How does a small helical protein grip a sheet whose greasy side chains are interspersed with charged ones? It has to cover the hydrocarbon without stranding a charge away from water. That was the problem posed by the large ribosomal subunit protein bL25 from Clostridium, possibly represented here by a single domain.

The target sequence: MEELELHKRNKNTVHEARKERKSGKIPGIIYGKNINNLMFEIGELELNKKISSTGEHGVLEVELGSEKHSTLIREVQRNPVNHKIIHIDLEEIPKNQAIQTDVPILFMGEDFVSRKGGVVQKERTNVKVQCKYEYIPKHIDVDVSKLEIGDSYRVADIELSQEITFIDDLNTLIAFVTCNNKLSDNPIDAITEPENTGDNGE

The starting design, a 78-residue minibinder: ENLQELFILYDILDDNADKVDMDEIYEKYDDVLYAYANVIIILRYDDDPEKLKKNKKEFKKKLPEAMKLMEEAYKKIQ

Here is the predicted structure of the unmutated complex.
């Protein structure tokens, strides 16, 4: 894993880095429990390459002042017109320390529910977990194929490794299955408008 | 005023650094970022309400000062 070199900022280095900023330096800040807050600059091309491969919420290995840090990208600010990165926040991840992060849910098996005449109502698309950064999954698989109409899927139903702890309440509803009588935006409409004739509007 | 507007103004002014005296702008920008980072660290790790209140007040003071300076500079390059 290649390390990104960060350049410390101070009053004198800002004057000297001014010319190099025209060569694509992006300002940022690094902070953490075991590090003093530090303003830095980083090469635009290097940063864009890393973010393209790791995503805007990934982990960056960085080097600052001969010290190496594992950091989590907390925020990437972009110009709303040209989408160029104009600022980045990095949070240091202490070794062996668990972090809290949101992990997206991947729903699987919805077609099986649809075949039974059900609809999966998704109440959550993410679950907040705590684990060491190296154990953060890209997504949590939620298999709804075995749910029947009237069933619910809650955080407690998720199977994850022992290295991952749920921050969300275990009773938090993730999804439930309803009857697909009619996909109505208004439930009142579903119960107040019976069919006129022959139960198969066919 | 918020930090996103500050970042955008700073980027515009830095792209036009040949038309603007950027020394004070760099200093005010760094002042705001330092104050911002202090607030974040206290929120995440220190759990000290008095320290948090003090640093939030400093951030709220520095942000408008930097925005005013940068907005004035932006008008001069238009």
């Amino acid at each position: 894993m290649e390390e990104l070199e960060l350049h410390k900022r101070n009053k004198n280095t800002v004057h000297e880095a001014r010319k190099e900023r025209k060569s694509g330096k992006i300002p940022g800040i690094i902070y953490g429990k075991n590090i003093n807050n530090l303003m830095f600059e980083i090469g635009e091309l290097e940063l864009n390459k890393k973010i393209s491969s790791t995503g805007e919420h990934g982990v960056l290995e960085v080097e600052l002042g001969s010290e190496k840090h594992s950091t989590l990208i907390r925020e990437v600010q972009r110009n709303p017109v040209n989408h160029k990165i104009i600022h980045i926040d990095l949070e240091e991840i202490p070794k062996n320390q668990a972090i809290q992060t949101d992990v997206p849910i991947l729903f699987m098996g919805e077609d099986f529910v649809s075949r039974k005449g059900g609809v999966v109502q998704k109440e959550r698309t993410n679950v907040k977990v705590q684990c060491k950064y190296e154990y953060i999954p890209k997504h949590i698989d939620v298999d709804v194929s075995k749910l029947e109409i009237g069933d619910s899927y809650r955080v407690a139903d998720i199977e994850l490794s022992q290295e991952i702890t749920f921050i969300d309440d275990l009773n938090t509803l993730i999804a439930f299955v309803t009857c697909n009588n009619k996909l109505s935006d208004n439930p009142i409409d579903a119960i107040t408008e019976p069919e006129n004739t022959g139960d198969n509007g066919e | 005023e918020n930090l996103q507007e500050l970042f955008i103004l700073y980027d515009i002014l830095d792209d036009n650094a040949d038309k603007v005296d950027m020394d004070e702008i760099y200093e005010k920008y760094d002042d705001v970022l330092y104050a911002y980072a202090n607030v974040i660290i206290i929120l995440r790790y220190d759990d000290d309400p008095e320290k948090l209140k003090k640093n939030k007040k400093e951030f709220k003071k520095k942000l408008p000062e930097a925005m005013k300076l940068m907005e004035e500079a932006y008008k001069k390059i238009q």

All structures and outcomes here were predicted by computer, and none was checked by experiment.

The binder's first helix lay against target Q77, P80, I86 and H87, while its second ran across target I29, Y31 and M39 toward E91. Each mutant was built from, and compared with, the best design so far, called the parent sequence.

Given Y29W+A37G, the model expected weaker binding. Binder Y29 had only grazed target R9, P27, I86 and H87, while binder A37 rested on target I29 and N37. The mutant could not be placed reliably, so its contacts offered no explanation. Tryptophan adds bulk and glycine tends to loosen a helix, and either could have hurt.

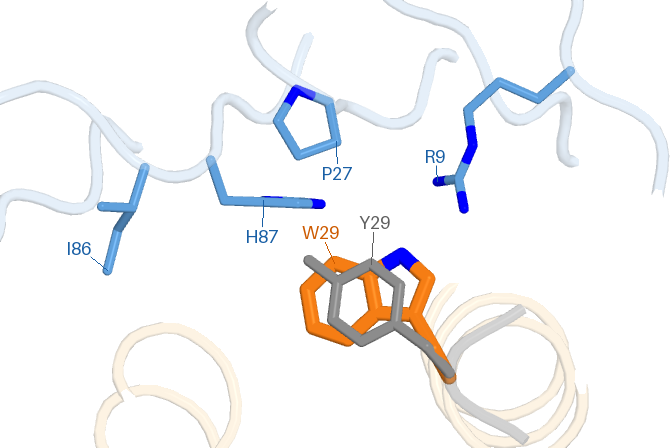
Y29W near target R9, P27, I86 and H87, with the old side chain in gray, the new one in orange and the target's residues in blue. Each close-up shows one of several predicted models, with close polar atoms joined by dashes; the text counts only contacts that most of the models share.

With F7Y+D30Y, predicted recognition of the target improved. In the first helix, Y7 kept the phenylalanine's contacts with target Q77, I86 and H87. In the second, position 30 traded a salt bridge to target R9 for packing against M39, and binder Y26 and Y29 settled onto that methionine too. This aromatic cluster may have outweighed the polar contacts lost elsewhere, though neither replacement was tested alone. Both were carried forward.

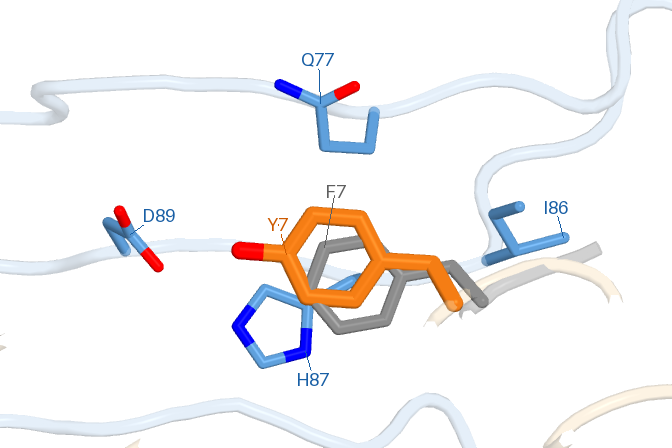
F7Y beside target Q77, I86, H87 and D89.

Introducing Y36K raised the predicted affinity. The tyrosine, in the second helix, had scarcely reached target E75 and D89, whereas lysine formed salt bridges with both. A flexible, positively charged side chain appeared well suited to this acidic pair, and K36 joined the parent sequence.

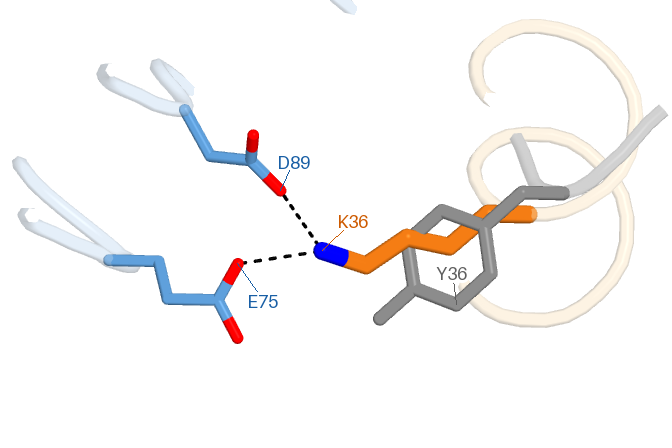
Y36K beside target E75 and D89.

The effect of D15Y on modelled target engagement was negligible. Binder D15, in the first helix, had paired with target K22, while tyrosine merely brushed R18 and K22. That salt bridge was apparently dispensable, and the parent sequence stood.

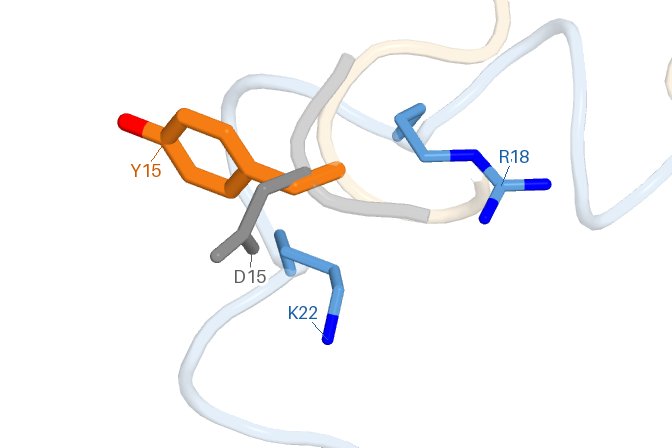
D15Y beside target R18 and K22.

Given Y7W+K36L, the model expected greatly diminished binding. In the parent sequence, binder Y7 hydrogen-bonded to target E75 in addition to its packing, and K36 bridged E75 and D89. No trustworthy arrangement emerged for the mutant. Leucine cannot pair with acids and tryptophan may have crowded its site, but their effects could not be separated.

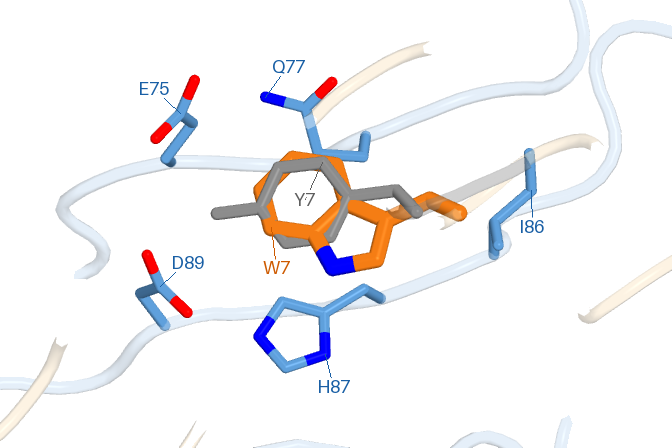
Y7W beside target E75, Q77, I86, H87 and D89.

With I8F, predicted recognition continued essentially unaltered. Binder I8 sat against target P80 in a loop, and phenylalanine touched N79 as well. The wider contact brought no evident benefit, so isoleucine stayed.

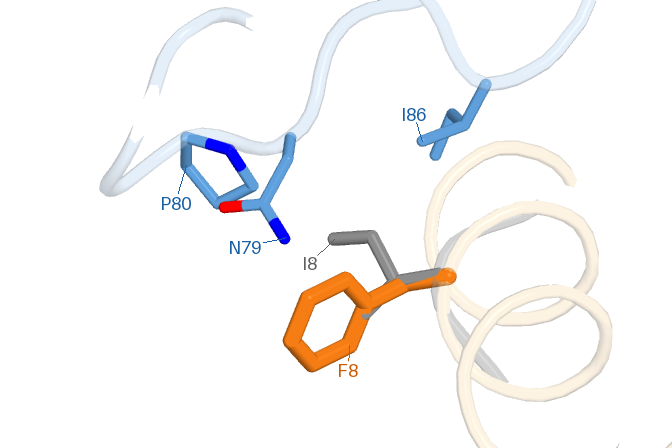
I8F beside target N79, P80 and I86.

Introducing Y7D+Y45K sharply lowered the predicted affinity. Binder Y45, in the second helix, had leaned on target K33 and hydrogen-bonded to E91. The mutant's position on the target was uncertain, but both replacements exchanged a ring for a charge. Aspartate near target E75, or lysine near target K33, could have been repelled.

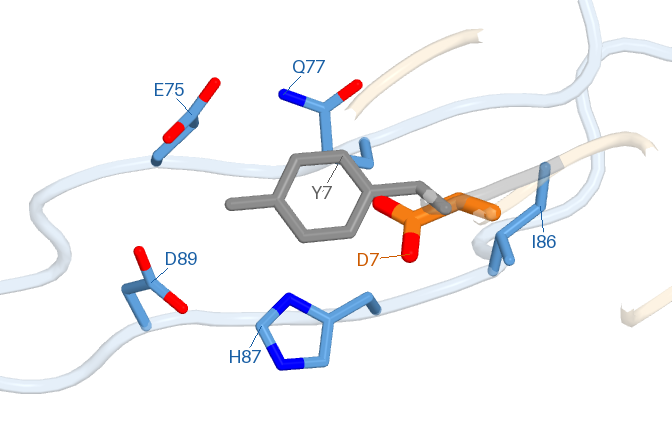
Y7D beside target E75, Q77, I86, H87 and D89.

The effect of L33Y+R44Q on modelled engagement was a large reduction. Binder L33 had nestled among target I29, M39 and H87. Tyrosine hydrogen-bonded to Q77 but lost M39, and binder Y7 shifted off Q77. Farther along the second helix, glutamine replaced arginine's close approach to the like-charged target R74 with a hydrogen bond, but gave up the salt bridge to E91. Disturbed packing, the missing charge or both may have been responsible.

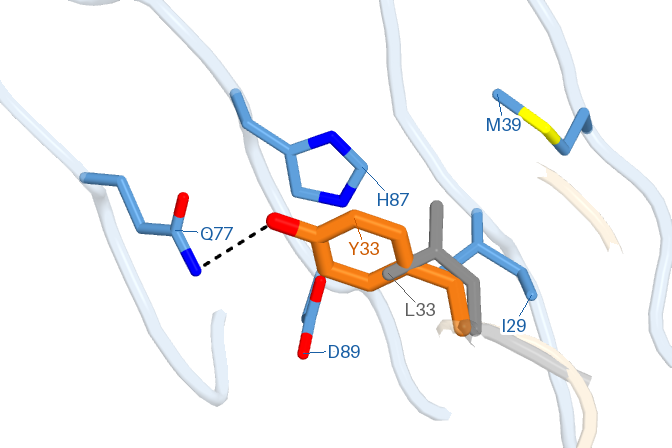
L33Y beside target I29, M39, Q77, H87 and D89.

Given Y7H+Y45H, the model expected roughly unchanged binding. Binder H7 still lay against target Q77, I86 and H87, though without the hydrogen bond to E75. Binder H45 kept the contacts with target K33 and E91. Smaller polar rings seemed adequate at both positions, but the tyrosines were retained.

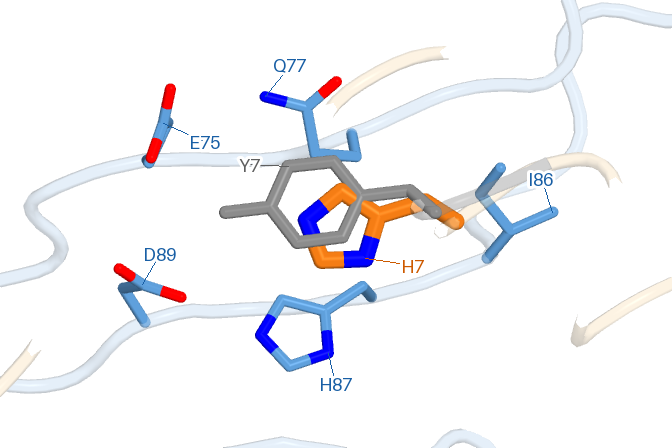
Y7H beside target E75, Q77, I86, H87 and D89.

With A37H, predicted recognition deteriorated severely. The alanine had been tucked against target Y31 and N37. Histidine also reached I29 and hydrogen-bonded to N37 and D89, but binder Y34 and N38 lost their hydrogen bonds to target N37. A rigid polar ring may have sat poorly here, disrupting its neighbours despite making new contacts.

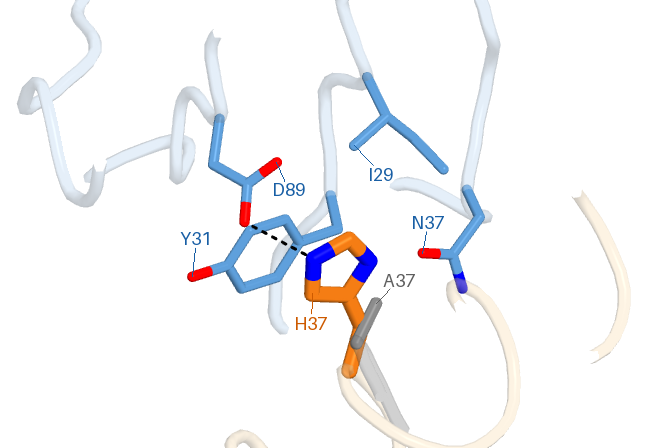
A37H beside target I29, Y31, N37 and D89.

Introducing I8L left the predicted affinity about where it was. Leucine kept target P80 and added N79 and I86. As with phenylalanine, touching more did not help, suggesting a tolerant position, and the replacement was not kept.

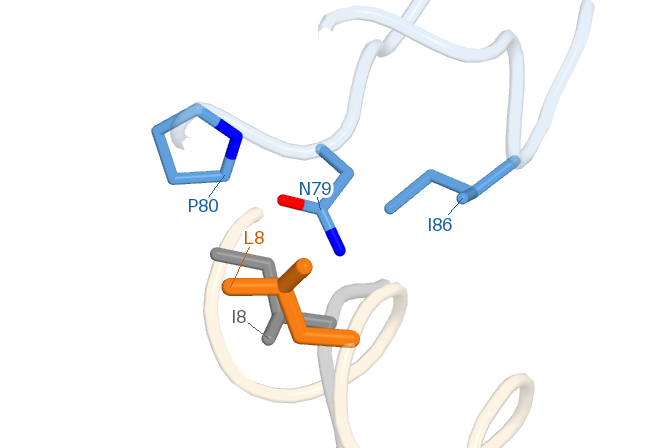
I8L beside target N79, P80 and I86.

The effect of D11E on modelled engagement was minimal. Both acids, in the first helix, lay against target I86, and the longer glutamate also hydrogen-bonded to N79. Such a bond may gain little over one made with water. Aspartate remained.

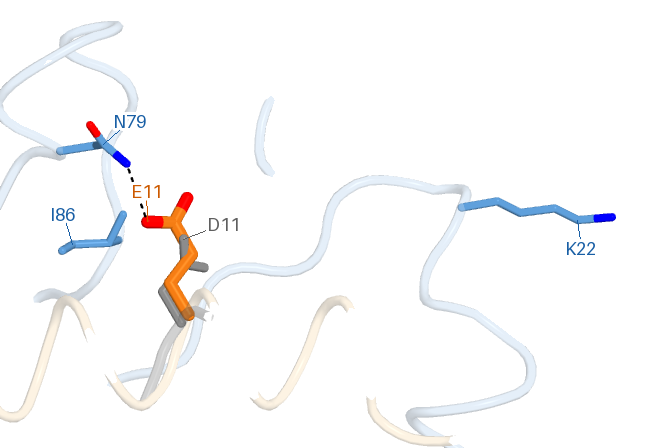
D11E beside target K22, N79 and I86.

Given D11E+Y26D, the model expected much weaker binding. Binder E11 behaved as before. Position 26, in the second helix, left target R9 and M39 for contact with V14 and a salt bridge to R18, and binder Y34 lost its backbone hydrogen bond to target N37. Since D11E alone was neutral, Y26D was the likely cause, perhaps because an ion pair could not replace the ring's packing.

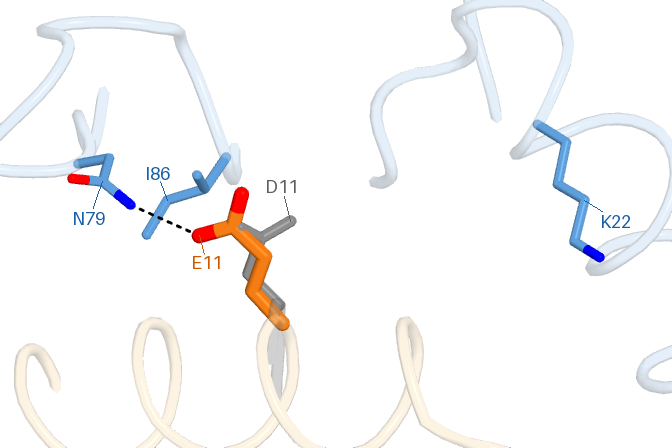
D11E, from the double mutant, beside target K22, N79 and I86.

With Y10D, predicted recognition worsened. The tyrosine, in the first helix, had covered target P27 and hydrogen-bonded to R9. Aspartate formed a salt bridge with R9 but abandoned the proline, while binder Y26 slipped off target M39 and Y34 again let go of target N37. Here too, a ring seemed worth more than a matching charge.

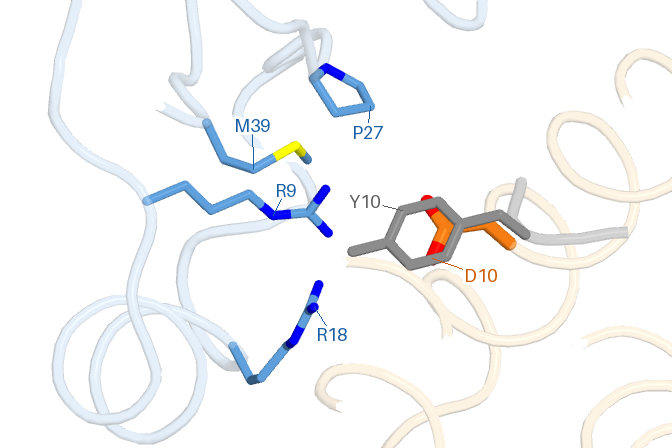
Y10D near target R9, R18, P27 and M39.

Introducing Q4F+L33M raised the predicted affinity. Binder Q4 had made only glancing contact with target Q77, whereas phenylalanine packed against P80, and binder I8 moved from that proline to I86. Methionine kept leucine's partners, target I29, M39 and H87, and binder Y29 gained contact with H87. The new ring, the more pliable side chain or both could have improved the fit. This mutant became the parent sequence.

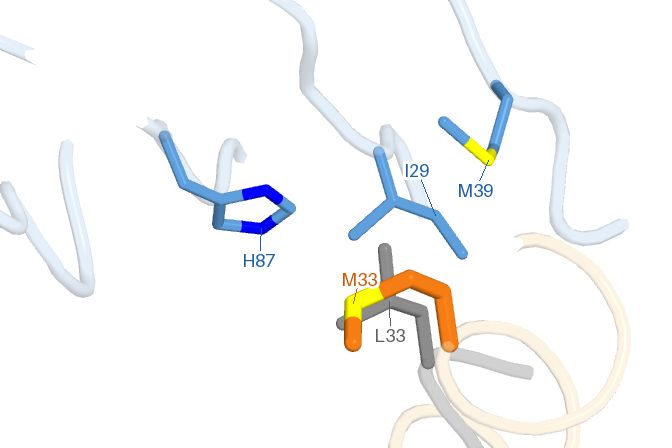
L33M beside target I29, M39 and H87.

The effect of A37L on modelled engagement was close to nil. Leucine added target I29 and L38 to alanine's contacts with Y31 and N37, while binder Y7, Y26 and Y29 each lost a contact and others formed. Size alone was therefore unlikely to explain the histidine result, and polarity or shape probably mattered. Alanine stayed.

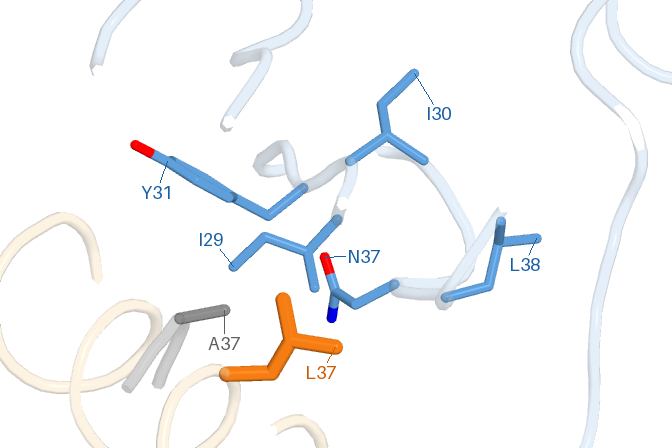
A37L beside target I29, I30, Y31, N37 and L38.

The best design overall carried Q4F+F7Y+D30Y+L33M+Y36K. It had a confidently modelled interface and was predicted to bind far better than the starting design.

Its sequence: ENLFELYILYDILDDNADKVDMDEIYEKYYDVMYAKANVIIILRYDDDPEKLKKNKKEFKKKLPEAMKLMEEAYKKIQ

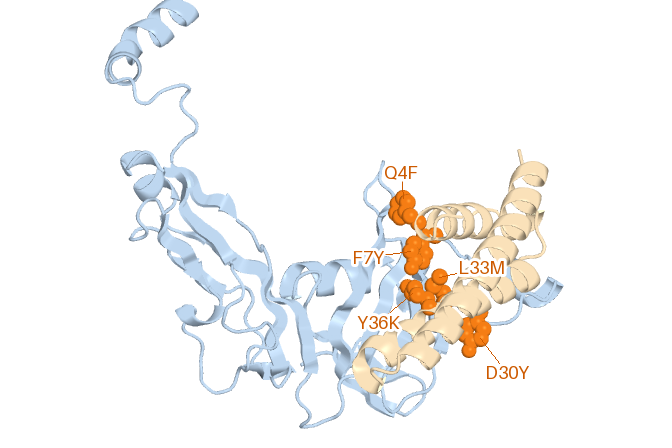
The final complex, with the target in pale blue, the binder in pale orange and side chains that differ from the start as orange spheres.

For this target, the predictions favored broad aromatic and hydrophobic packing, with charge in selected places. Binder tyrosines 26, 29 and 30 and a flexible nonpolar residue at 33 surrounded target M39. Rings at binder positions 4, 7 and 10 covered target P80, the I86 and H87 patch, and P27, respectively. Binder I40 and I41, never varied, lay on target Y31, beside a nonpolar residue at 37. Lysine at 36, facing target E75 and D89, gave the clearest single gain, and binder R44 and a polar ring at 45 engaged target E91. Positions 8, 11 and 15 tolerated the changes tried.

The predictions argued against aspartate at binder positions 10 and 26 and histidine at 37, despite the new polar contacts each made. Y29W+A37G, Y7W+K36L, Y7D+Y45K and L33Y+R44Q were also disfavored, though only as pairs.